Designing a minibinder against a YbaB/EbfC family protein

The target is a YbaB/EbfC family nucleoid-associated protein from Streptosporangiaceae.

Target sequence: MRPPAPGDDADYLADYFAEGQRIVRDLQAARAAIQQVEGQAQSKDGLVEAAADGTGGLTRLRIDPRALRLGNTALGREVTAVLRAAQEDAERQAQEIADRASSNAATLPPPLDETFVNERVEQAARNLL

Starting binder sequence: MSSGWLSYNERNEAEIIAPLLRYLRFLDGWERMLKSKEGPSESDEEALEAIEEAKREVRDFMS

The two are predicted to dock like this:
Amino acid sequence: MRPPAPGDDADYLADYFAEGQRIVRDLQAARAAIQQVEGQAQSKDGLVEAAADGTGGLTRLRIDPRALRLGNTALGREVTAVLRAAQEDAERQAQEIADRASSNAATLPPPLDETFVNERVEQAARNLL
Amino acid sequence: MSSGWLSYNERNEAEIIAPLLRYLRFLDGWERMLKSKEGPSESDEEALEAIEEAKREVRDFMS
């Protein structure tokens, strides 16, 4: 979108304000949606399950008593792997939401060129003389 | 857990904020132009009020 000629300001701004308000609402919705993300993972045997939220916080861990047969060290590694996988799943979902919202926002016209703005301001100042 | 959680949350937040920074620059440019006009109309003054409200909304979102 090109900057307007002098005299078109109100029409140009009305269209741009509507688009700007849409973008703000979309970004607010994206932030809220990221807060609702739930990443999940489980071990191959399903005996360890975990969940993480969209900020990467761990929200749930379930260990079936049968997993204790692994012994302490192997169980610790398995739990760590499942927790990490849940975080990675949450990160993937949150990233997709942020990327989509940012891509949609890229349709905003660029800010006015600084040279153009300065020229319009300087012209107005000359008219006051 | 690792600092990675804080890291990717910060990256997603920055990605969401970037378009709003561009929007603020747009609003600033129009504000400067409208304030420079001699004898502003009612519609010019209404636009300036709308710009101030939009800037407030964006800053509230980013805070």

Nothing here has been measured in a lab: every structure and every outcome is a computed prediction.

The first variant changes binder leucine 20 to valine. Leu20 sits in the binder's first helix and rests against target Leu27. Introducing valine is predicted to leave binding about where it was. The shorter side chain only grazes target Leu27, and the binder shifts: its Tyr23 gains hydrogen bonds to the backbone of target Phe17 and Gln21, while its Ser36 and Glu38 lose touch with the target. The gains and losses may roughly cancel. The starting design remains the current lead.

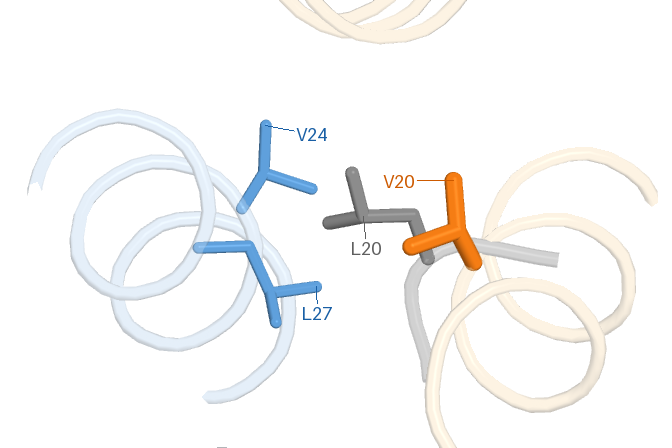
Binder leucine 20 to valine beside target Val24 and Leu27, with the old side chain in gray, the new one in orange and target residues in blue. Throughout, dashed lines are the polar contacts of just the one model drawn; the text follows the consensus of the predictions, so the two can differ.

One turn along the helix, binder Tyr23 lies against target Tyr16, Gly20 and Val24. The variant with tyrosine 23 to serine is predicted to be a far weaker binder than the current lead. It has no reliable modelled position on the target, so there are no new contacts to read. Glycine leaves a hollow on a helix surface, and a plausible explanation is that the ring covers the one at target Gly20 while serine is too small to do so.

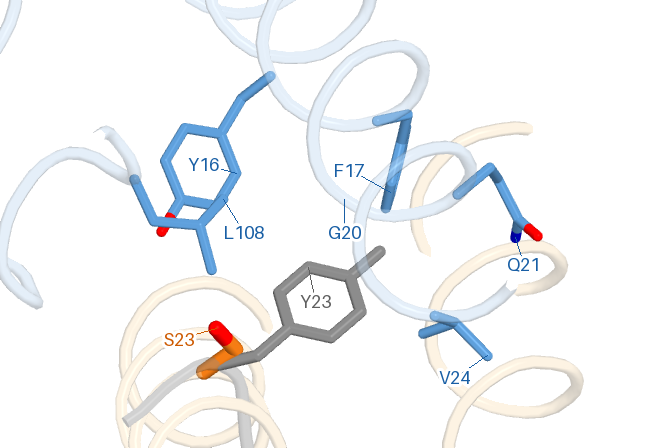
Binder tyrosine 23 to serine, overlaid on the earlier design's pose, with target Tyr16, Phe17, Gly20 and Val24.

In the binder's second helix, Glu57 touches target Val24. Against the current lead, changing glutamate 57 to tyrosine is predicted to make a poorer binder. The new ring reaches target Gln21 as well as Val24, but binder Tyr23 loses target Val24, and binder Phe26 loses target Leu13 and Tyr16. The added bulk seems to come at the expense of the first helix's aromatic contacts.

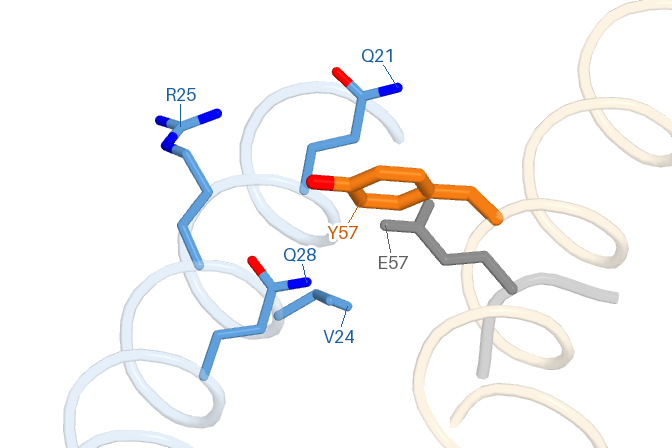
Binder glutamate 57 to tyrosine near target Gln21, Val24 and Gln28.

The next substitution is binder tyrosine 23 to leucine, replacing the ring that meets target Tyr16, Gly20 and Val24. In this variant, interaction with the target is predicted to be strongly disfavoured. No dependable arrangement of the complex emerges. Leucine is hydrophobic, but it is branched and shorter than tyrosine, which suggests that this site needs reach or a flat face as well as nonpolar surface.

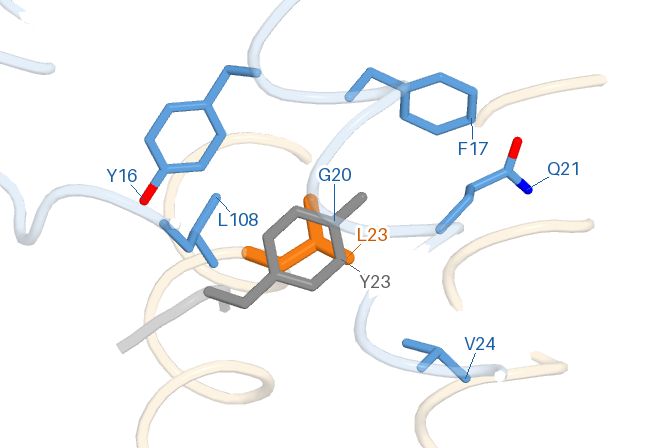
Binder tyrosine 23 to leucine with target Tyr16, Phe17, Gly20 and Val24.

Two substitutions now come together in the binder's first helix: leucine 20 to aspartate and leucine 27 to lysine. Binder Leu20 touches target Leu27, and binder Leu27 touches target Phe17. The expected effect on affinity is severely detrimental. The binder cannot be placed with any certainty. Burying a charge against a nonpolar surface means stripping away its water without offering it a partner, which is a likely problem here, though neither substitution can be blamed individually.

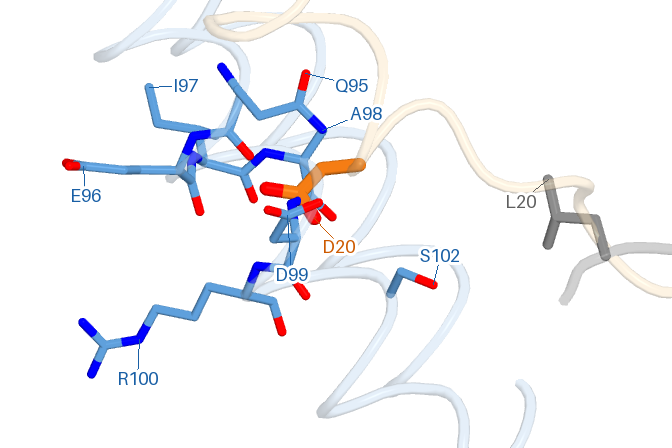
Binder leucine 20 to aspartate, overlaid on the earlier design's pose, with target Gln95, Ala98, Asp99 and Ser102.

Binder Ile17, also in the first helix, only brushes target Arg31. Changing isoleucine 17 to asparagine makes the design superior to the current lead in predicted binding. Asn17 forms a hydrogen bond with that arginine. An amide oxygen can accept a hydrogen bond where a hydrocarbon side chain cannot, which probably explains the gain. This variant becomes the current lead, and Asn17 is carried forward.

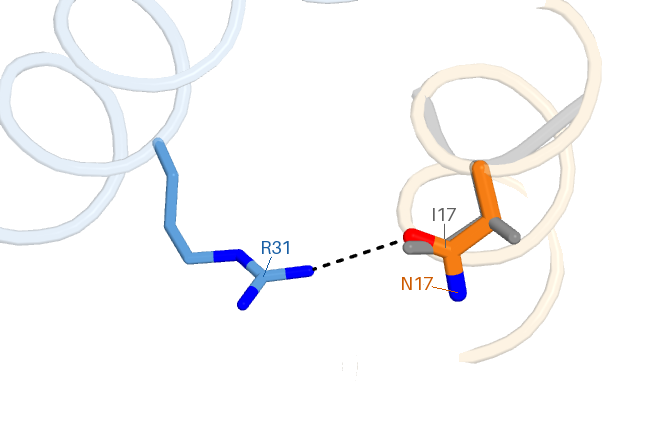
Binder isoleucine 17 to asparagine beside target Arg31.

Near the end of the second helix, binder Phe61 nestles against target Leu27, Gln28 and Arg31, and its backbone hydrogen bonds to that arginine. Changing phenylalanine 61 to tyrosine is predicted to lower binding sharply. Tyr61 keeps the backbone bond and the contact with target Gln28, but its ring leaves target Leu27 and Arg31 for Val24. Binder Trp30 and Ala54 also lose target Phe17. The added hydroxyl may not fit where the plain ring sits, forcing a wider rearrangement.

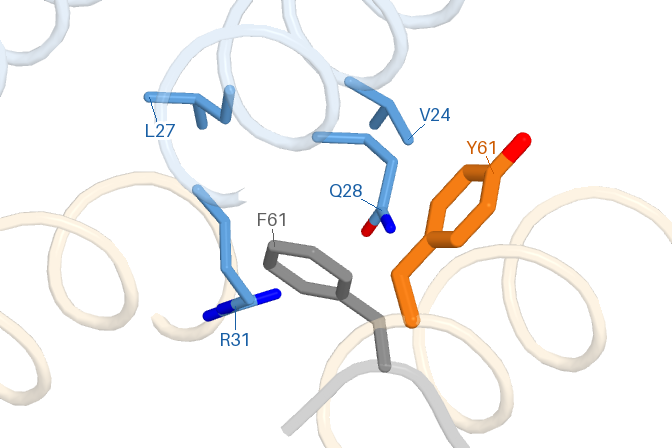
Binder phenylalanine 61 to tyrosine among target Val24, Leu27, Gln28 and Arg31.

In the loop between the binder's helices, Glu38 leans on target Leu128. The variant with glutamate 38 to glycine is predicted to bind about as effectively as the current lead. Gly38 hardly reaches that leucine, while binder Trp5 picks up target Gly57. The loop contact appears to contribute little, and the substitution is not kept.

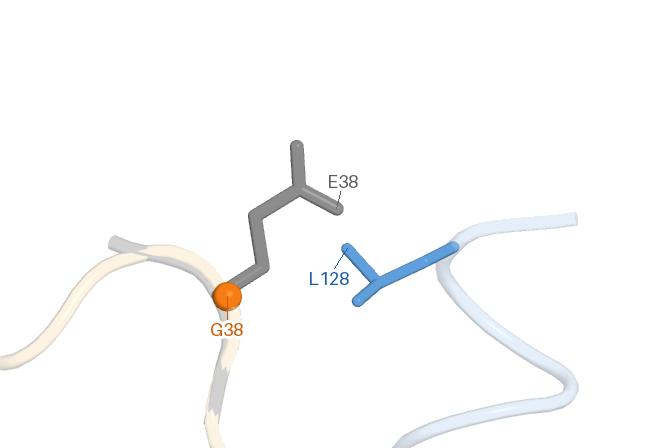
Binder glutamate 38 to glycine beside target Leu128.

Another variant pairs binder leucine 20 to isoleucine with phenylalanine 61 to arginine. In the current lead, Leu20 meets target Val24 and Leu27, and Phe61 meets target Leu27, Gln28 and Arg31. The pair is predicted to make a much poorer binder. Ile20 retains only target Leu27, and Arg61 only target Gln28, with the backbone hydrogen bond gone. Replacing a ring with a positive charge near target Arg31 is a plausible cause, but the isoleucine may contribute too.

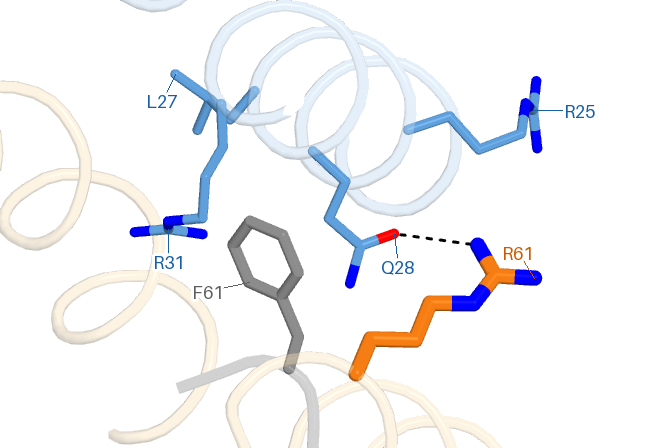
Binder phenylalanine 61 to arginine near target Leu27, Gln28 and Arg31.

In the current lead, binder Tyr23 covers target Phe17, Gly20 and Val24 and hydrogen bonds to target Gln21. With tyrosine 23 to threonine, interaction with the target is expected to be heavily disfavoured. The modelled binder finds no convincing position. Threonine is probably too short to cover this patch, and its branching next to the backbone also tends to suit helices poorly.

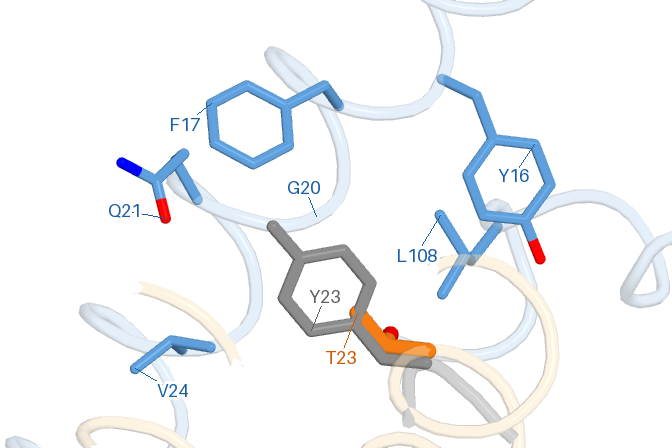
Binder tyrosine 23 to threonine, overlaid on the earlier design's pose, with target Phe17, Gly20, Gln21 and Val24.

Next come glutamate 15 to threonine and proline 19 to tyrosine, both in the binder's first helix. Glu15 touches target Ala98, Ser102 and the similarly charged Asp99, while Pro19 sits against target Leu27 and Ala105. The predicted effect on affinity is detrimental. Thr15 merely skims target Ser102, Tyr19 lies on target Ala105 and Ala106, and binder Trp5 loses target Gly56 and Gln87. Any relief from charge repulsion seems to be outweighed by lost packing, though the two substitutions cannot be separated.

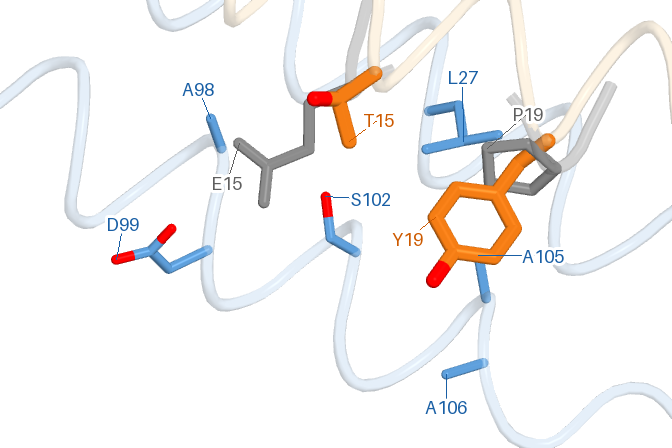
Binder proline 19 to tyrosine and glutamate 15 to threonine, with target Leu27, Asp99, Ser102, Ala105 and Ala106.

Binder Glu57 hydrogen bonds to target Gln28 in the current lead. Changing glutamate 57 to serine is expected to give an inferior binder. Ser57 makes no lasting contact with the target, and binder Met33 loses target Leu13. Serine is probably too short to bridge the gap. Together with the earlier tyrosine, this suggests that the position needs reach without much bulk.

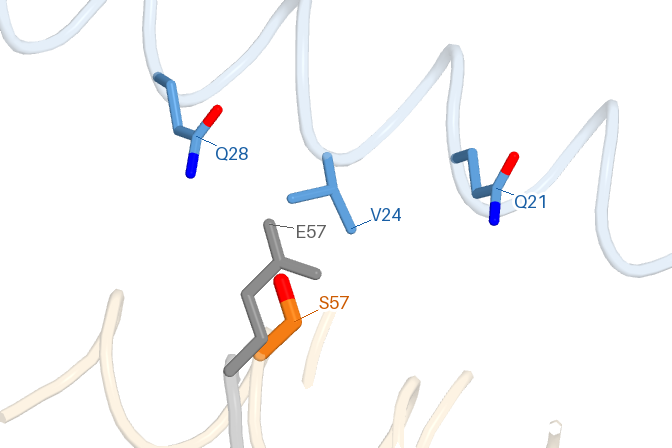
Binder glutamate 57 to serine near target Gln21, Val24 and Gln28.

The following variant changes binder tyrosine 23 to glutamate, at the spot facing target Phe17, Gly20, Gln21 and Val24. Introducing glutamate is predicted to lower binding greatly. Glu23 touches only target Tyr16. Although some contacts form elsewhere, binder Leu20, Phe26 and Trp30 lose target Val24, Leu13 and Phe17, respectively. A charged carboxylate is presumably a poor replacement for a ring on this largely nonpolar surface.

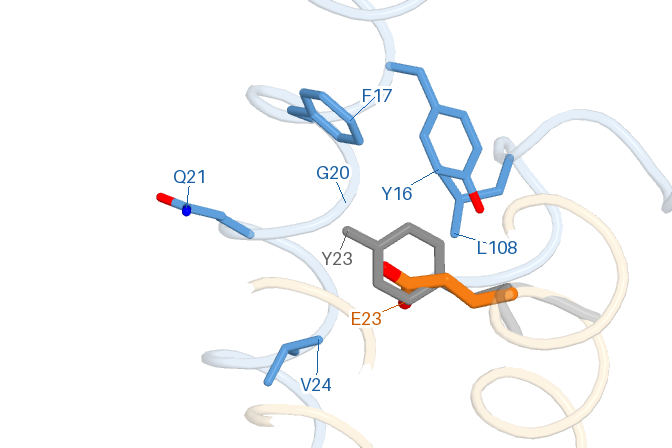
Binder tyrosine 23 to glutamate with target Tyr16, Phe17, Gly20, Gln21 and Val24.

Binder arginine 32 to alanine is then combined with glutamate 57 to tyrosine. Arg32, late in the first helix, forms a salt bridge with target Glu114, touches target Val117 and hydrogen bonds to target Asn118, while Glu57 bonds to target Gln28. This variant is modelled as a far weaker binder than the current lead. Ala32 has no consistent contact, whereas Tyr57 keeps the bond to target Gln28 and adds target Val24. Losing the salt bridge probably matters, but Tyr57 alone is unfavourable in the starting design, so the cost may be shared.

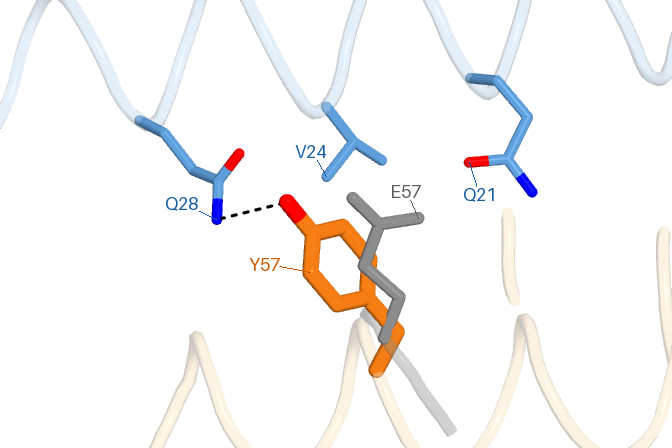
Binder glutamate 57 to tyrosine beside target Gln21, Val24 and Gln28.

Another pair in the binder's first helix is isoleucine 16 to leucine and tyrosine 23 to phenylalanine. Ile16 touches target Leu27, and Tyr23 covers target Phe17, Gly20 and Val24 while bonding to Gln21. Against the current lead, the pair is predicted to make a better binder. Leu16 settles against target Arg31 and Ala98. Phe23 gives up the hydrogen bond but keeps the ring's other contacts and adds target Tyr16. The hydroxyl therefore looks dispensable, and leucine generally suits a helix better than isoleucine, but neither substitution can take sole credit. Both are carried forward in the new current lead.

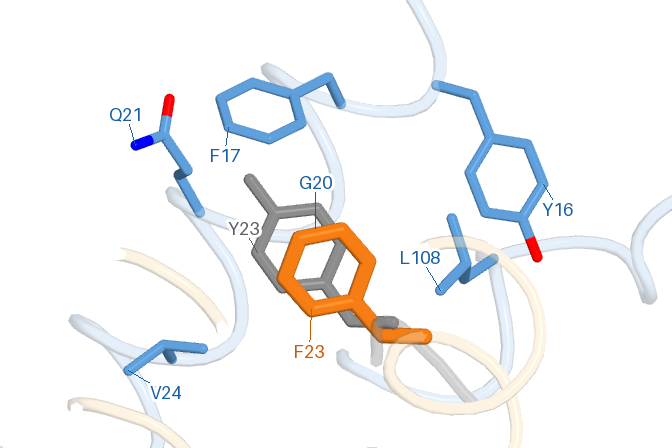
Binder tyrosine 23 to phenylalanine with target Tyr16, Phe17, Gly20, Gln21 and Val24.

Binder Leu20 still rests against target Val24 and Leu27. With leucine 20 to alanine, interaction with the target is predicted to be favoured. Ala20 makes only glancing contact with target Leu27, but binder Pro19 regains that residue and binder Phe23 reaches target Gln21. A very small side chain may let its neighbours sit closer. Valine, which makes little difference in the starting design, may not be small enough, or the benefit may depend on the intervening substitutions. Ala20 is kept.

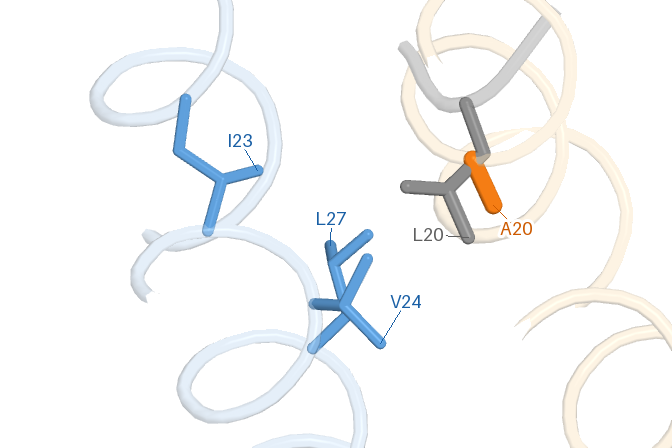
Binder leucine 20 to alanine near target Ile23, Val24 and Leu27.

The best design overall carries isoleucine 16 to leucine, isoleucine 17 to asparagine, leucine 20 to alanine and tyrosine 23 to phenylalanine. It is predicted to bind far better than the starting design, and its interface is modelled with confidence.

Final binder sequence: MSSGWLSYNERNEAELNAPALRFLRFLDGWERMLKSKEGPSESDEEALEAIEEAKREVRDFMS

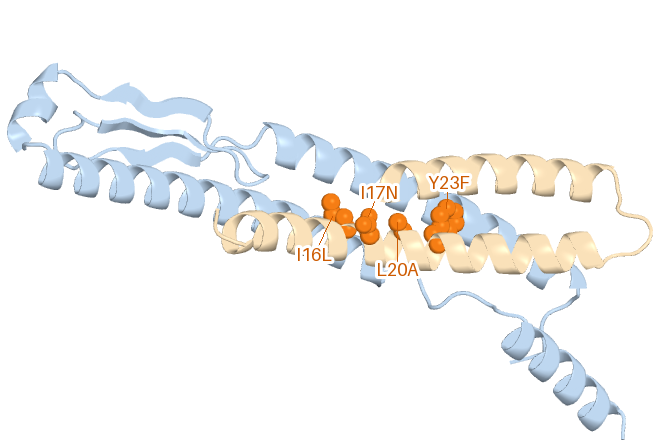
The whole final complex, with the target in pale blue, the binder in pale orange and the side chains that differ from the start as orange spheres.

For this target, the predictions favour a binder that lays aromatic rings along the target helix running through Leu13 to Arg31. The clearest preference is at binder position 23, over target Gly20, where phenylalanine or tyrosine serves and serine, threonine, leucine and glutamate all fare far worse. Binder position 61 favours phenylalanine against target Leu27, Gln28 and Arg31, and even an added hydroxyl is costly. Binder Phe26, Leu27 and Trp30 complete the modelled hydrophobic face around target Phe17, although none is tested alone.

Around that core, the predictions favour a small alanine at binder position 20, a hydrogen bond partner for target Arg31 at position 17, and leucine at position 16 when paired with Phe23. The Asn17 bond is not evident in the final structure, where binder Glu13 still forms a salt bridge with that arginine. They also favour keeping binder Glu57 over serine or tyrosine, and probably binder Arg32 opposite target Glu114, while loop position 38 tolerates losing its side chain. The changes to avoid are charges on the hydrophobic face and extra bulk that gains a local contact while pulling the main rings out of place.